# Mutations in a nanobody against an enterocin immunity protein

The nanobody covers a mostly helical surface of the enterocin immunity protein from Lactobacillus helveticus, where nonpolar side chains lie among charged and polar ones. All structures and binding effects described here come from computation, and none has been measured.

Target sequence: MYQEDKNDLKIWLLNNITDLLVDKNTKPEERKVLLNAKHQLETGESANYVCNLIRVGLDPLSWQSKLSKGVTKFHYEIANGARPVSHQGGHLAVQLWA

Starting nanobody: QVKLEESGGGLVQAGRSLRLSCAASEHISRFAAMGWFRQAPGKERESVAVIIDFIDLISYADSVKGRFTISRDNAKKTLYLQMNSLKPEDTAVYYCAAYRRGNRGELSWGQGTQVTVSS

Predicted starting complex, target first:
């Protein structure tokens, strides 16, 4: 996966989104962001663009402390490691920062 | 570079209303998300109200829900915060913030406007 394969990022995104959409703890506002992201991926939008949509959609909810635990983890991964523009040398990685 | 300028702050008695304005250097349609934050002395900055335009979502902090209303006027390039039933606890510097649309947008901030609510 760390080979810059855009298909791998798209699959990773869809798997996480699907898992969170069936998670009963995912909140209605979070579902709106996730459903929009899923739709964009399914209609052919690039994985990099969709990562940015997810970040922009979830950042405001995070500012209000409205993210569920599962979505908080996904949001953090998007912000810090799941995108090809990672400052860690371009590999997709899960990193924990504040 | 986006410029955001807040206005409409001031001293107001508890129970009264104020309307804050945030003038943007660009058309409001250029933003994917925008909102209002506040910071009281000795406290961390907190989010008050947000618009997430591309999913038609407006969300409020619990402490202001039902009292504050966020809105916008695209023709005037202005974001508003209508603040009703003000309480002394609402005393803070209020900031406007916005994300531009696109693949990589950073959050832009205004300079802030002081709101002081006297009992």
């Amino acid at each position: 996966m760390y080979q810059e394969d855009k298909n791998d990022l798209k699959i990773w995104l869809l798997n996480n989104i699907t898992d969170l959409l069936v998670d009963k703890n995912t909140k209605p506002e979070e579902r709106k962001v996730l459903l929009n992201a899923k739709h964009q991926l399914e209609t052919g939008e690039s994985a990099n663009y969709v990562c940015n949509l997810i970040r922009v959609g979830l950042d405001p909810l995070s500012w209000q402390s409205k993210l569920s635990k599962g979505v908080t983890k996904f949001h953090y991964e998007i912000a810090n490691g799941a995108r090809p523009v990672s400052h860690q040398g371009g590999h997709l990685a899960v990193q924990l920062w504040a | 570079q986006v410029k955001l300028e807040e206005s409409g702050g001031g001293l107001v008695q508890a129970g009264r209303s104020l309307r804050l304005s945030c003038a943007a250097s660009e058309h409001i349609s250029r933003f994917a998300a925008m909102g209002w934050f506040r910071q009281a002395p000795g406290k961390e900055r907190e989010s008050v109200a947000v618009i997430i335009d591309f999913i038609d979502l407006i969300s409020y902090a619990d402490s202001v829900k039902g009292r504050f209303t966020i809105s916008r006027d695209n023709a005037k390039k202005t974001l508003y915060l209508q603040m009703n039933s003000l309480k002394p606890e609402d005393t803070a510097v209020y900031y406007c913030a916005a994300y531009r649309r696109g693949n990589r947008g950073e959050l832009s901030w205004g300079q802030g406007t002081q709101v002081t609510v006297s009992s």

Numbering is sequential along each chain rather than by an antibody scheme. Initially, CDR2 spans the target's E29 to N36 stretch and reaches its G57 and P60, while CDR3 and the framework meet around target W63. Every mutation is in the nanobody, and each design is compared with the reference, the best design up to that point.

## A33G and Y99R

A33G with Y99R is computed to be strongly unfavorable, and no reliable complex emerges. In the reference, A33 of CDR1 grazes target V56, while Y99 of CDR3 packs against target V56, D59 and W63 and hydrogen-bonds to D59. Losing this ring may be costly, but the two mutations cannot be judged separately.

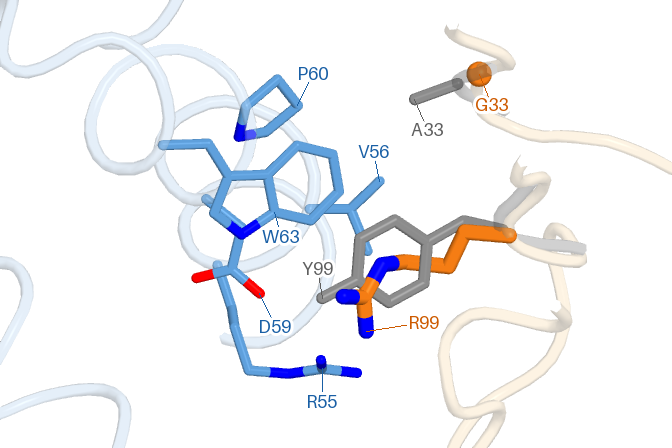
Y99R and A33G are overlaid on the earlier pose near target V56, D59 and W63, with old side chains gray, new ones orange and target residues blue. Only one of the repeated predictions is pictured each time, with dashes for its possible hydrogen bonds; the description keeps to bonds found in a majority of the models.

## A33Q and N103F

Pairing A33Q with N103F is also computed to be highly unfavorable, leaving the binding position uncertain. Glutamine adds bulk beside target V56, and phenylalanine replaces a CDR3 residue whose backbone hydrogen-bonds to target N52. Either could disturb the fit.

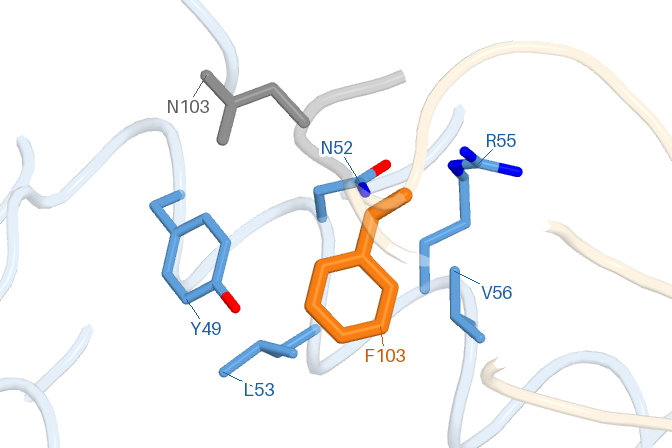
N103F is overlaid on the earlier pose beside target Y49, N52 and R55.

## F54Y

F54Y in CDR2 is computed to be favorable and becomes the reference. Phenylalanine rests on target L53 and V56, whereas tyrosine lies against target N36, L53 and G57 and hydrogen-bonds to the L53 backbone. The hydroxyl may suit this partly polar site.

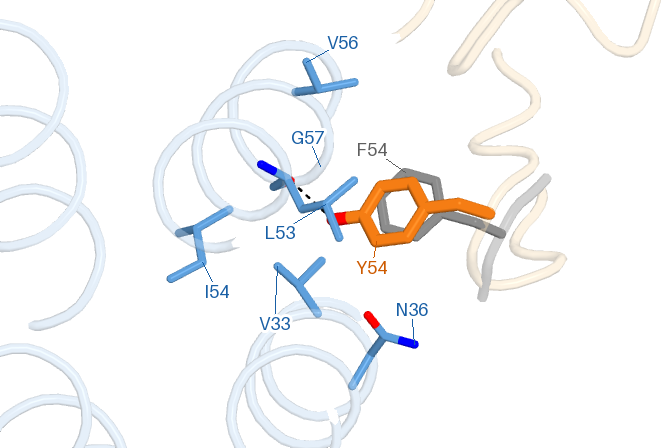
F54Y is shown with target N36, L53, V56 and G57.

## F31N and G105L

Together, F31N and G105L are computed to be favorable, and both are carried forward. CDR1 position 31 has no persistent target contact before or after. In CDR3, leucine packs against target R55, which glycine does not steadily touch in the reference. Nanobody Y54 also gains target V56, while nanobody S59 loses a hydrogen bond to target E29. Covering the arginine's aliphatic stem may help, though neither mutation is tested alone.

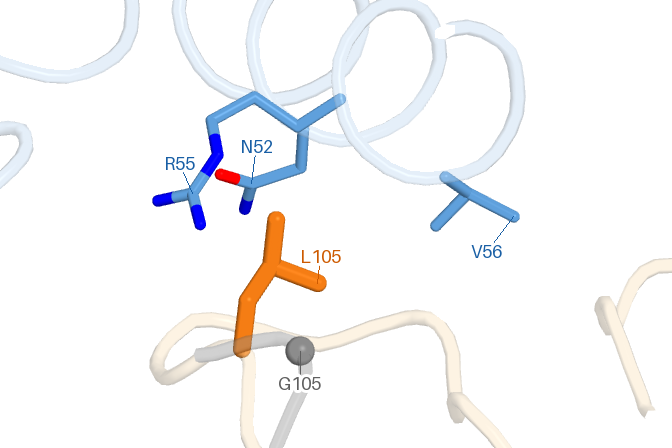
G105L is shown with target N52, R55 and V56.

## D56Y

The computed effect of D56Y is neutral, so the reference stands. Both aspartate and tyrosine only brush target K32, suggesting that this CDR2 position is peripheral.

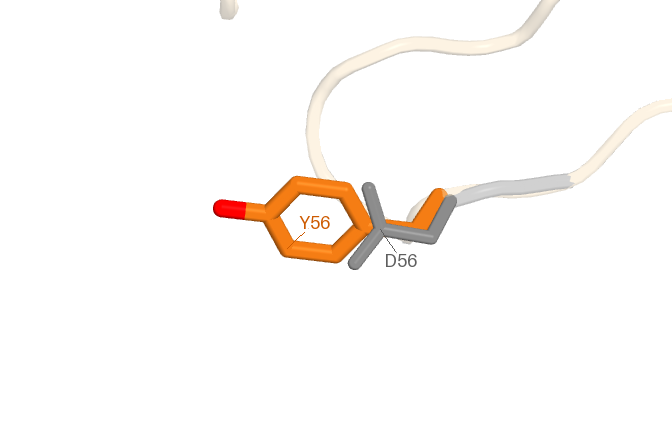
D56Y is shown with no target residue near enough to be drawn.

## I55L

I55L in CDR2 is computed to make no appreciable difference and is not adopted. Leucine covers target K32, V33 and N36 just as isoleucine does, consistent with their equal size and nonpolar character.

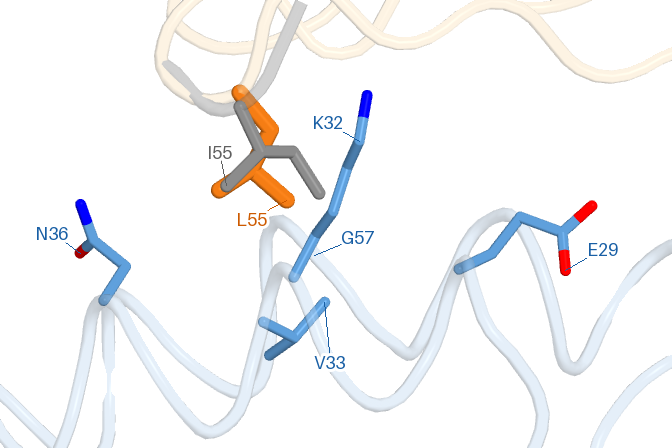
I55L is shown with target K32, V33 and N36.

## I52W and N103M

The combination of I52W and N103M is computed to be strongly unfavorable, with no dependable docking arrangement. I52 of CDR2 sits on target G57, P60 and L61 in the reference, whereas N103 by now has no stable contact. Crowding by tryptophan is plausible, but methionine may contribute.

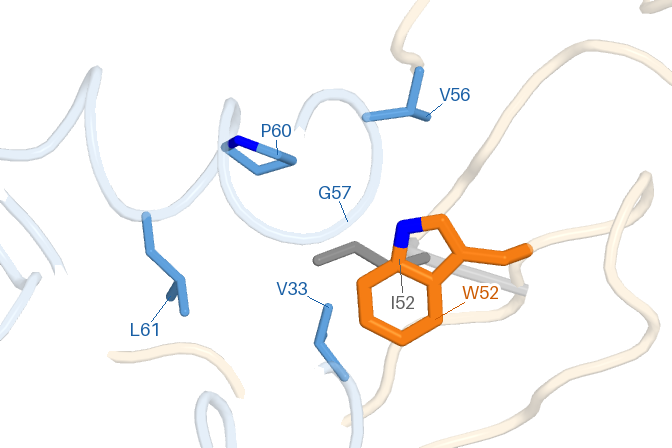
I52W is shown with target G57, P60 and L61.

## I55W

On its own, I55W is computed to be markedly unfavorable. Tryptophan keeps isoleucine's contacts with target K32, V33 and N36 and extends to L53 and G57. However, nanobody I52 loses target P60, and nanobody Y54 loses both its packing and its hydrogen bond with target L53. The large ring appears to gain surface by displacing its neighbors.

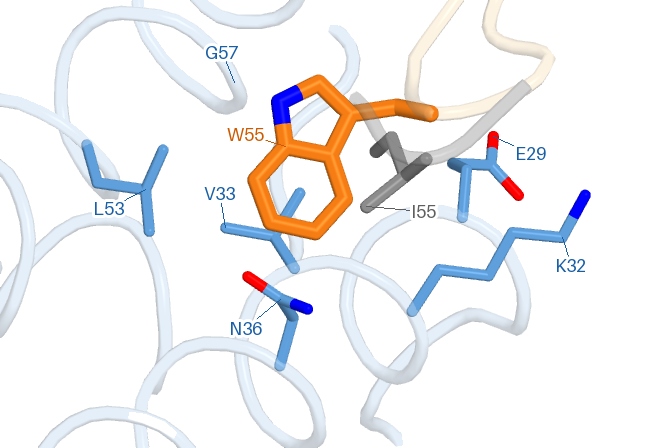
I55W is shown with target K32, V33, N36, L53 and G57.

## V50S

V50S in CDR2 is computed to be unfavorable. Both residues touch target P60, so the contacts alone do not explain the loss. A small polar side chain probably covers the proline ring less well than valine.

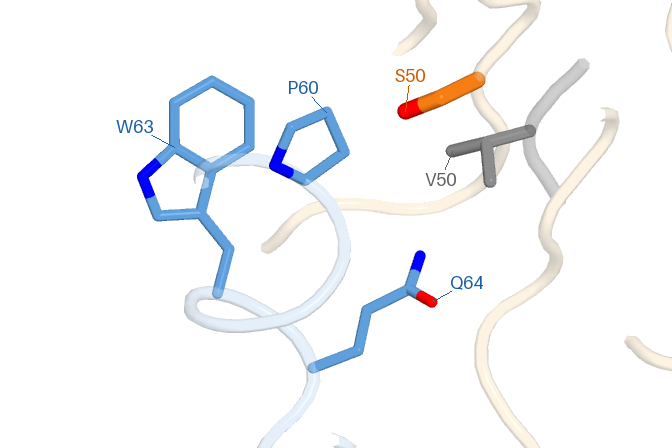
V50S is shown with target P60, W63 and Q64.

## Y54L

Y54L is computed to be about neutral, and tyrosine stays. Leucine retains target L53 but gives up the backbone hydrogen bond and the packing on target N36, V56 and G57, while nanobody I55 gains target E29. The tolerance is not obvious from these contacts, and it suggests that tyrosine's hydrogen bond is dispensable.

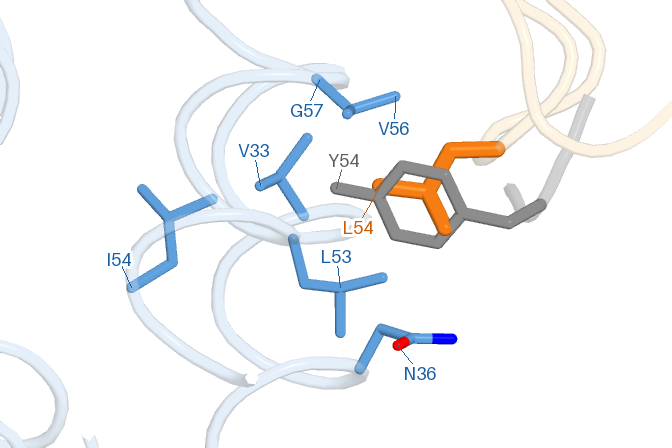
Y54L is shown with target N36, L53, V56 and G57.

## A33W

For A33W, the computed effect is strongly unfavorable. Alanine lightly touches target V56 and P60, whereas tryptophan packs on these and W63 and hydrogen-bonds to the V56 backbone. Nanobody S59 regains its bond to target E29, but nanobody I52, Y54 and Y99 lose, respectively, target G57, target V56 and the hydrogen bond to target D59. The ring seems to intrude on space these neighbors need.

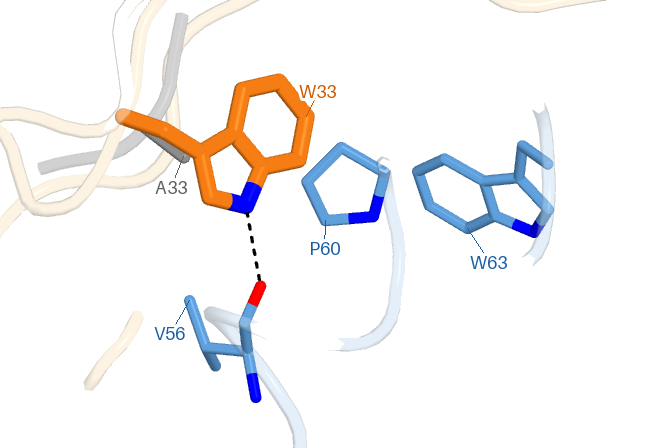
A33W is shown with target V56, P60 and W63.

## I52M and Y99K

I52M with Y99K is computed to be severely unfavorable and yields no trustworthy pose. Flexible side chains replace both the isoleucine on target G57, P60 and L61 and the tyrosine that packs on target V56, D59 and W63 and hydrogen-bonds to R55 and D59. As with arginine, a positive charge near target D59 does not rescue the design, although the role of position 99 is again not isolated.

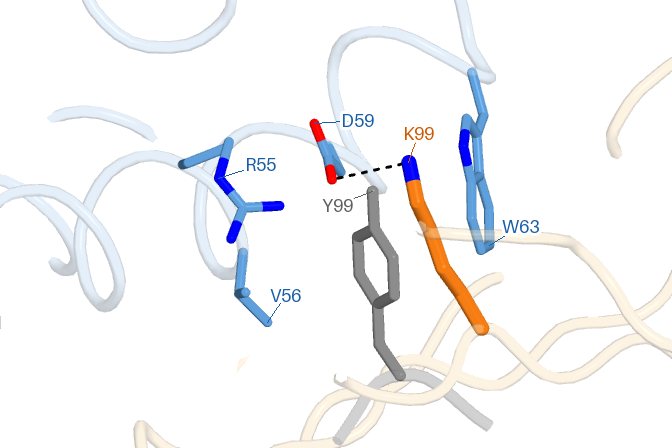
Y99K is shown with target R55, V56, D59 and W63.

## L107W

L107W in CDR3 is computed to be highly unfavorable. Tryptophan adds target P60 to leucine's contact with target W63, and nanobody S59 recovers its bond to target E29. Yet nanobody Y99 loses its packing on target D59 and W63 and its hydrogen bond to D59, suggesting that the two aromatic rings compete for room.

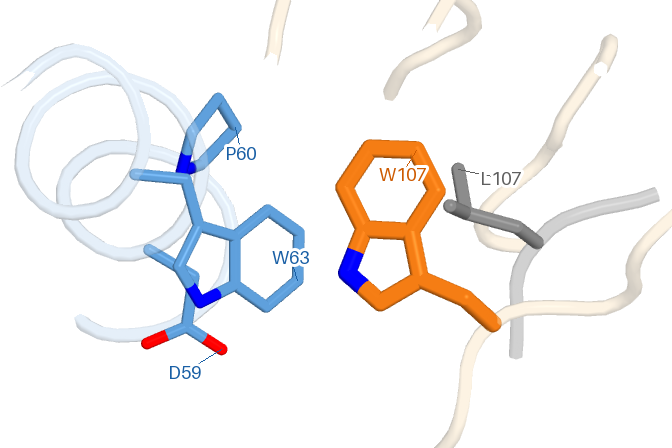
L107W is shown with target D59, P60 and W63.

## S59D

The CDR2 mutation S59D is computed to be unfavorable. Serine hydrogen-bonds to target Q64 and K66, with a further backbone bond to Q64. Aspartate instead packs against K66 and forms a salt bridge with it, but also approaches the negatively charged target E29. Repulsion and lost hydrogen bonds probably outweigh the ion pair.

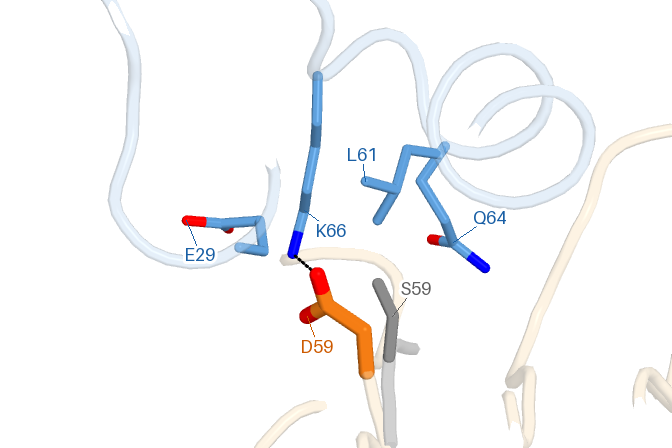
S59D is shown with target E29, Q64 and K66.

## S59Q

Although it adds no charge, S59Q is likewise computed to be unfavorable. Glutamine rests on target L61 and forfeits serine's bonds to target Q64 and K66, while nanobody D62 gains a salt bridge to K66. The shared loss of hydrogen bonds is thus a likely cause for both mutations at this position.

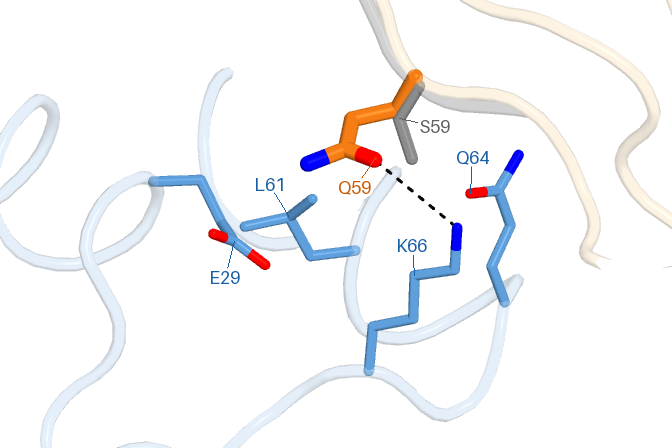
S59Q is shown with target E29, L61, Q64 and K66.

## R101V

R101V in CDR3 is computed to be favorable and joins the reference. Arginine packs only on target Y49, whereas valine nestles among target Y49, N52, L53 and V56. A compact, uncharged side chain seems a better match for this largely nonpolar patch.

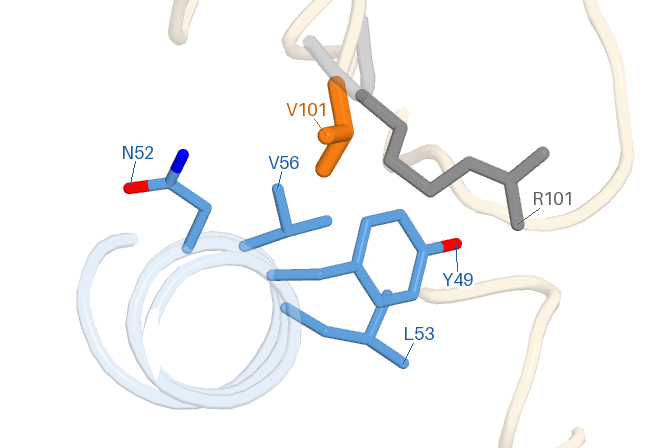
R101V is shown with target Y49, N52, L53 and V56.

## I55N

A strongly unfavorable effect is computed for I55N. Asparagine keeps target K32 but loses V33 and N36, and nanobody Y54 loses target V56. Taken with the leucine and tryptophan designs, this suggests that the site needs both nonpolar character and moderate size.

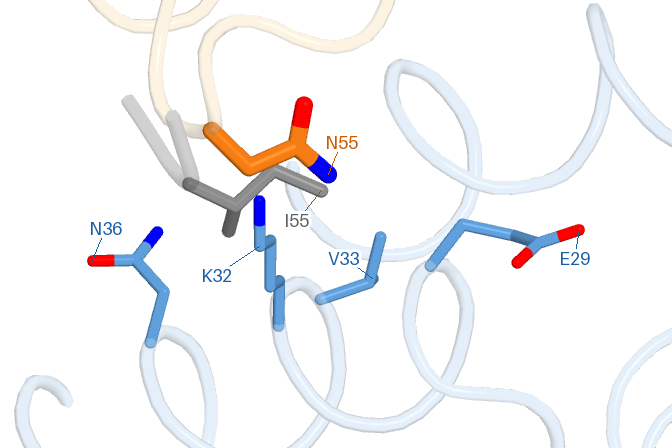
I55N is shown with target K32, V33 and N36.

## V50Y

V50Y is computed to be very unfavorable. Tyrosine reaches target W63 as well as valine's partner, P60, and nanobody Y99 gains a hydrogen bond to target R55. Meanwhile, nanobody I52 loses target L61, nanobody L107 loses target W63, and nanobody S59 loses its backbone bond to target Q64. Tyrosine appears too bulky where serine appears too small or polar.

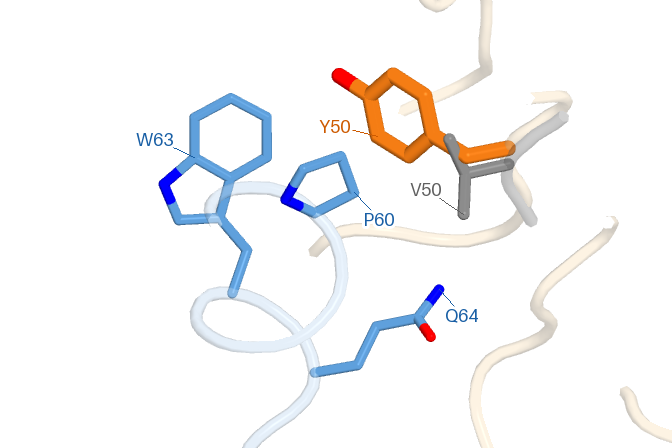
V50Y is shown with target P60, W63 and Q64.

## Final design

The best design carries F31N, F54Y, R101V and G105L. It is computed to be far more favorable than the start, and its interface is predicted with confidence. In this model, nanobody N31 hydrogen-bonds to target Y49 and packs on target L53, contacts absent when it was introduced.

Final nanobody: QVKLEESGGGLVQAGRSLRLSCAASEHISRNAAMGWFRQAPGKERESVAVIIDYIDLISYADSVKGRFTISRDNAKKTLYLQMNSLKPEDTAVYYCAAYRVGNRLELSWGQGTQVTVSS

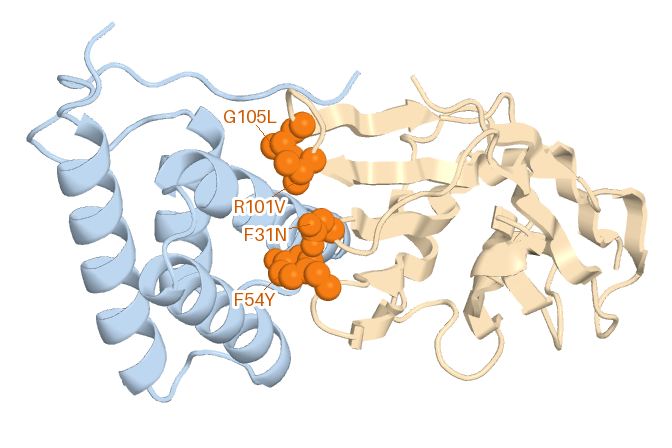
The final complex shows the target in pale blue and the nanobody in pale orange, with mutated side chains as orange spheres.

## What the target favors

The predictions favor compact nonpolar side chains along the target's helices: valine at nanobody position 50 against target P60, isoleucine or leucine at 55 against target V33, valine at 101 against target Y49 and L53, and leucine at 107 against target W63. Position 54 accepts tyrosine or leucine over target L53, and serine is preferred at 59 for hydrogen bonding to target Q64 and K66. Nanobody I52, Y99 and L105 also carry the modelled interface, but the evidence for them comes from paired mutations.

The predictions argue against large aromatics at nanobody positions 33, 50, 55 and 107, small polar residues at 50 and 55, and aspartate or glutamine at 59. On this surface, a new contact tends to help only when the neighboring residues keep their packing.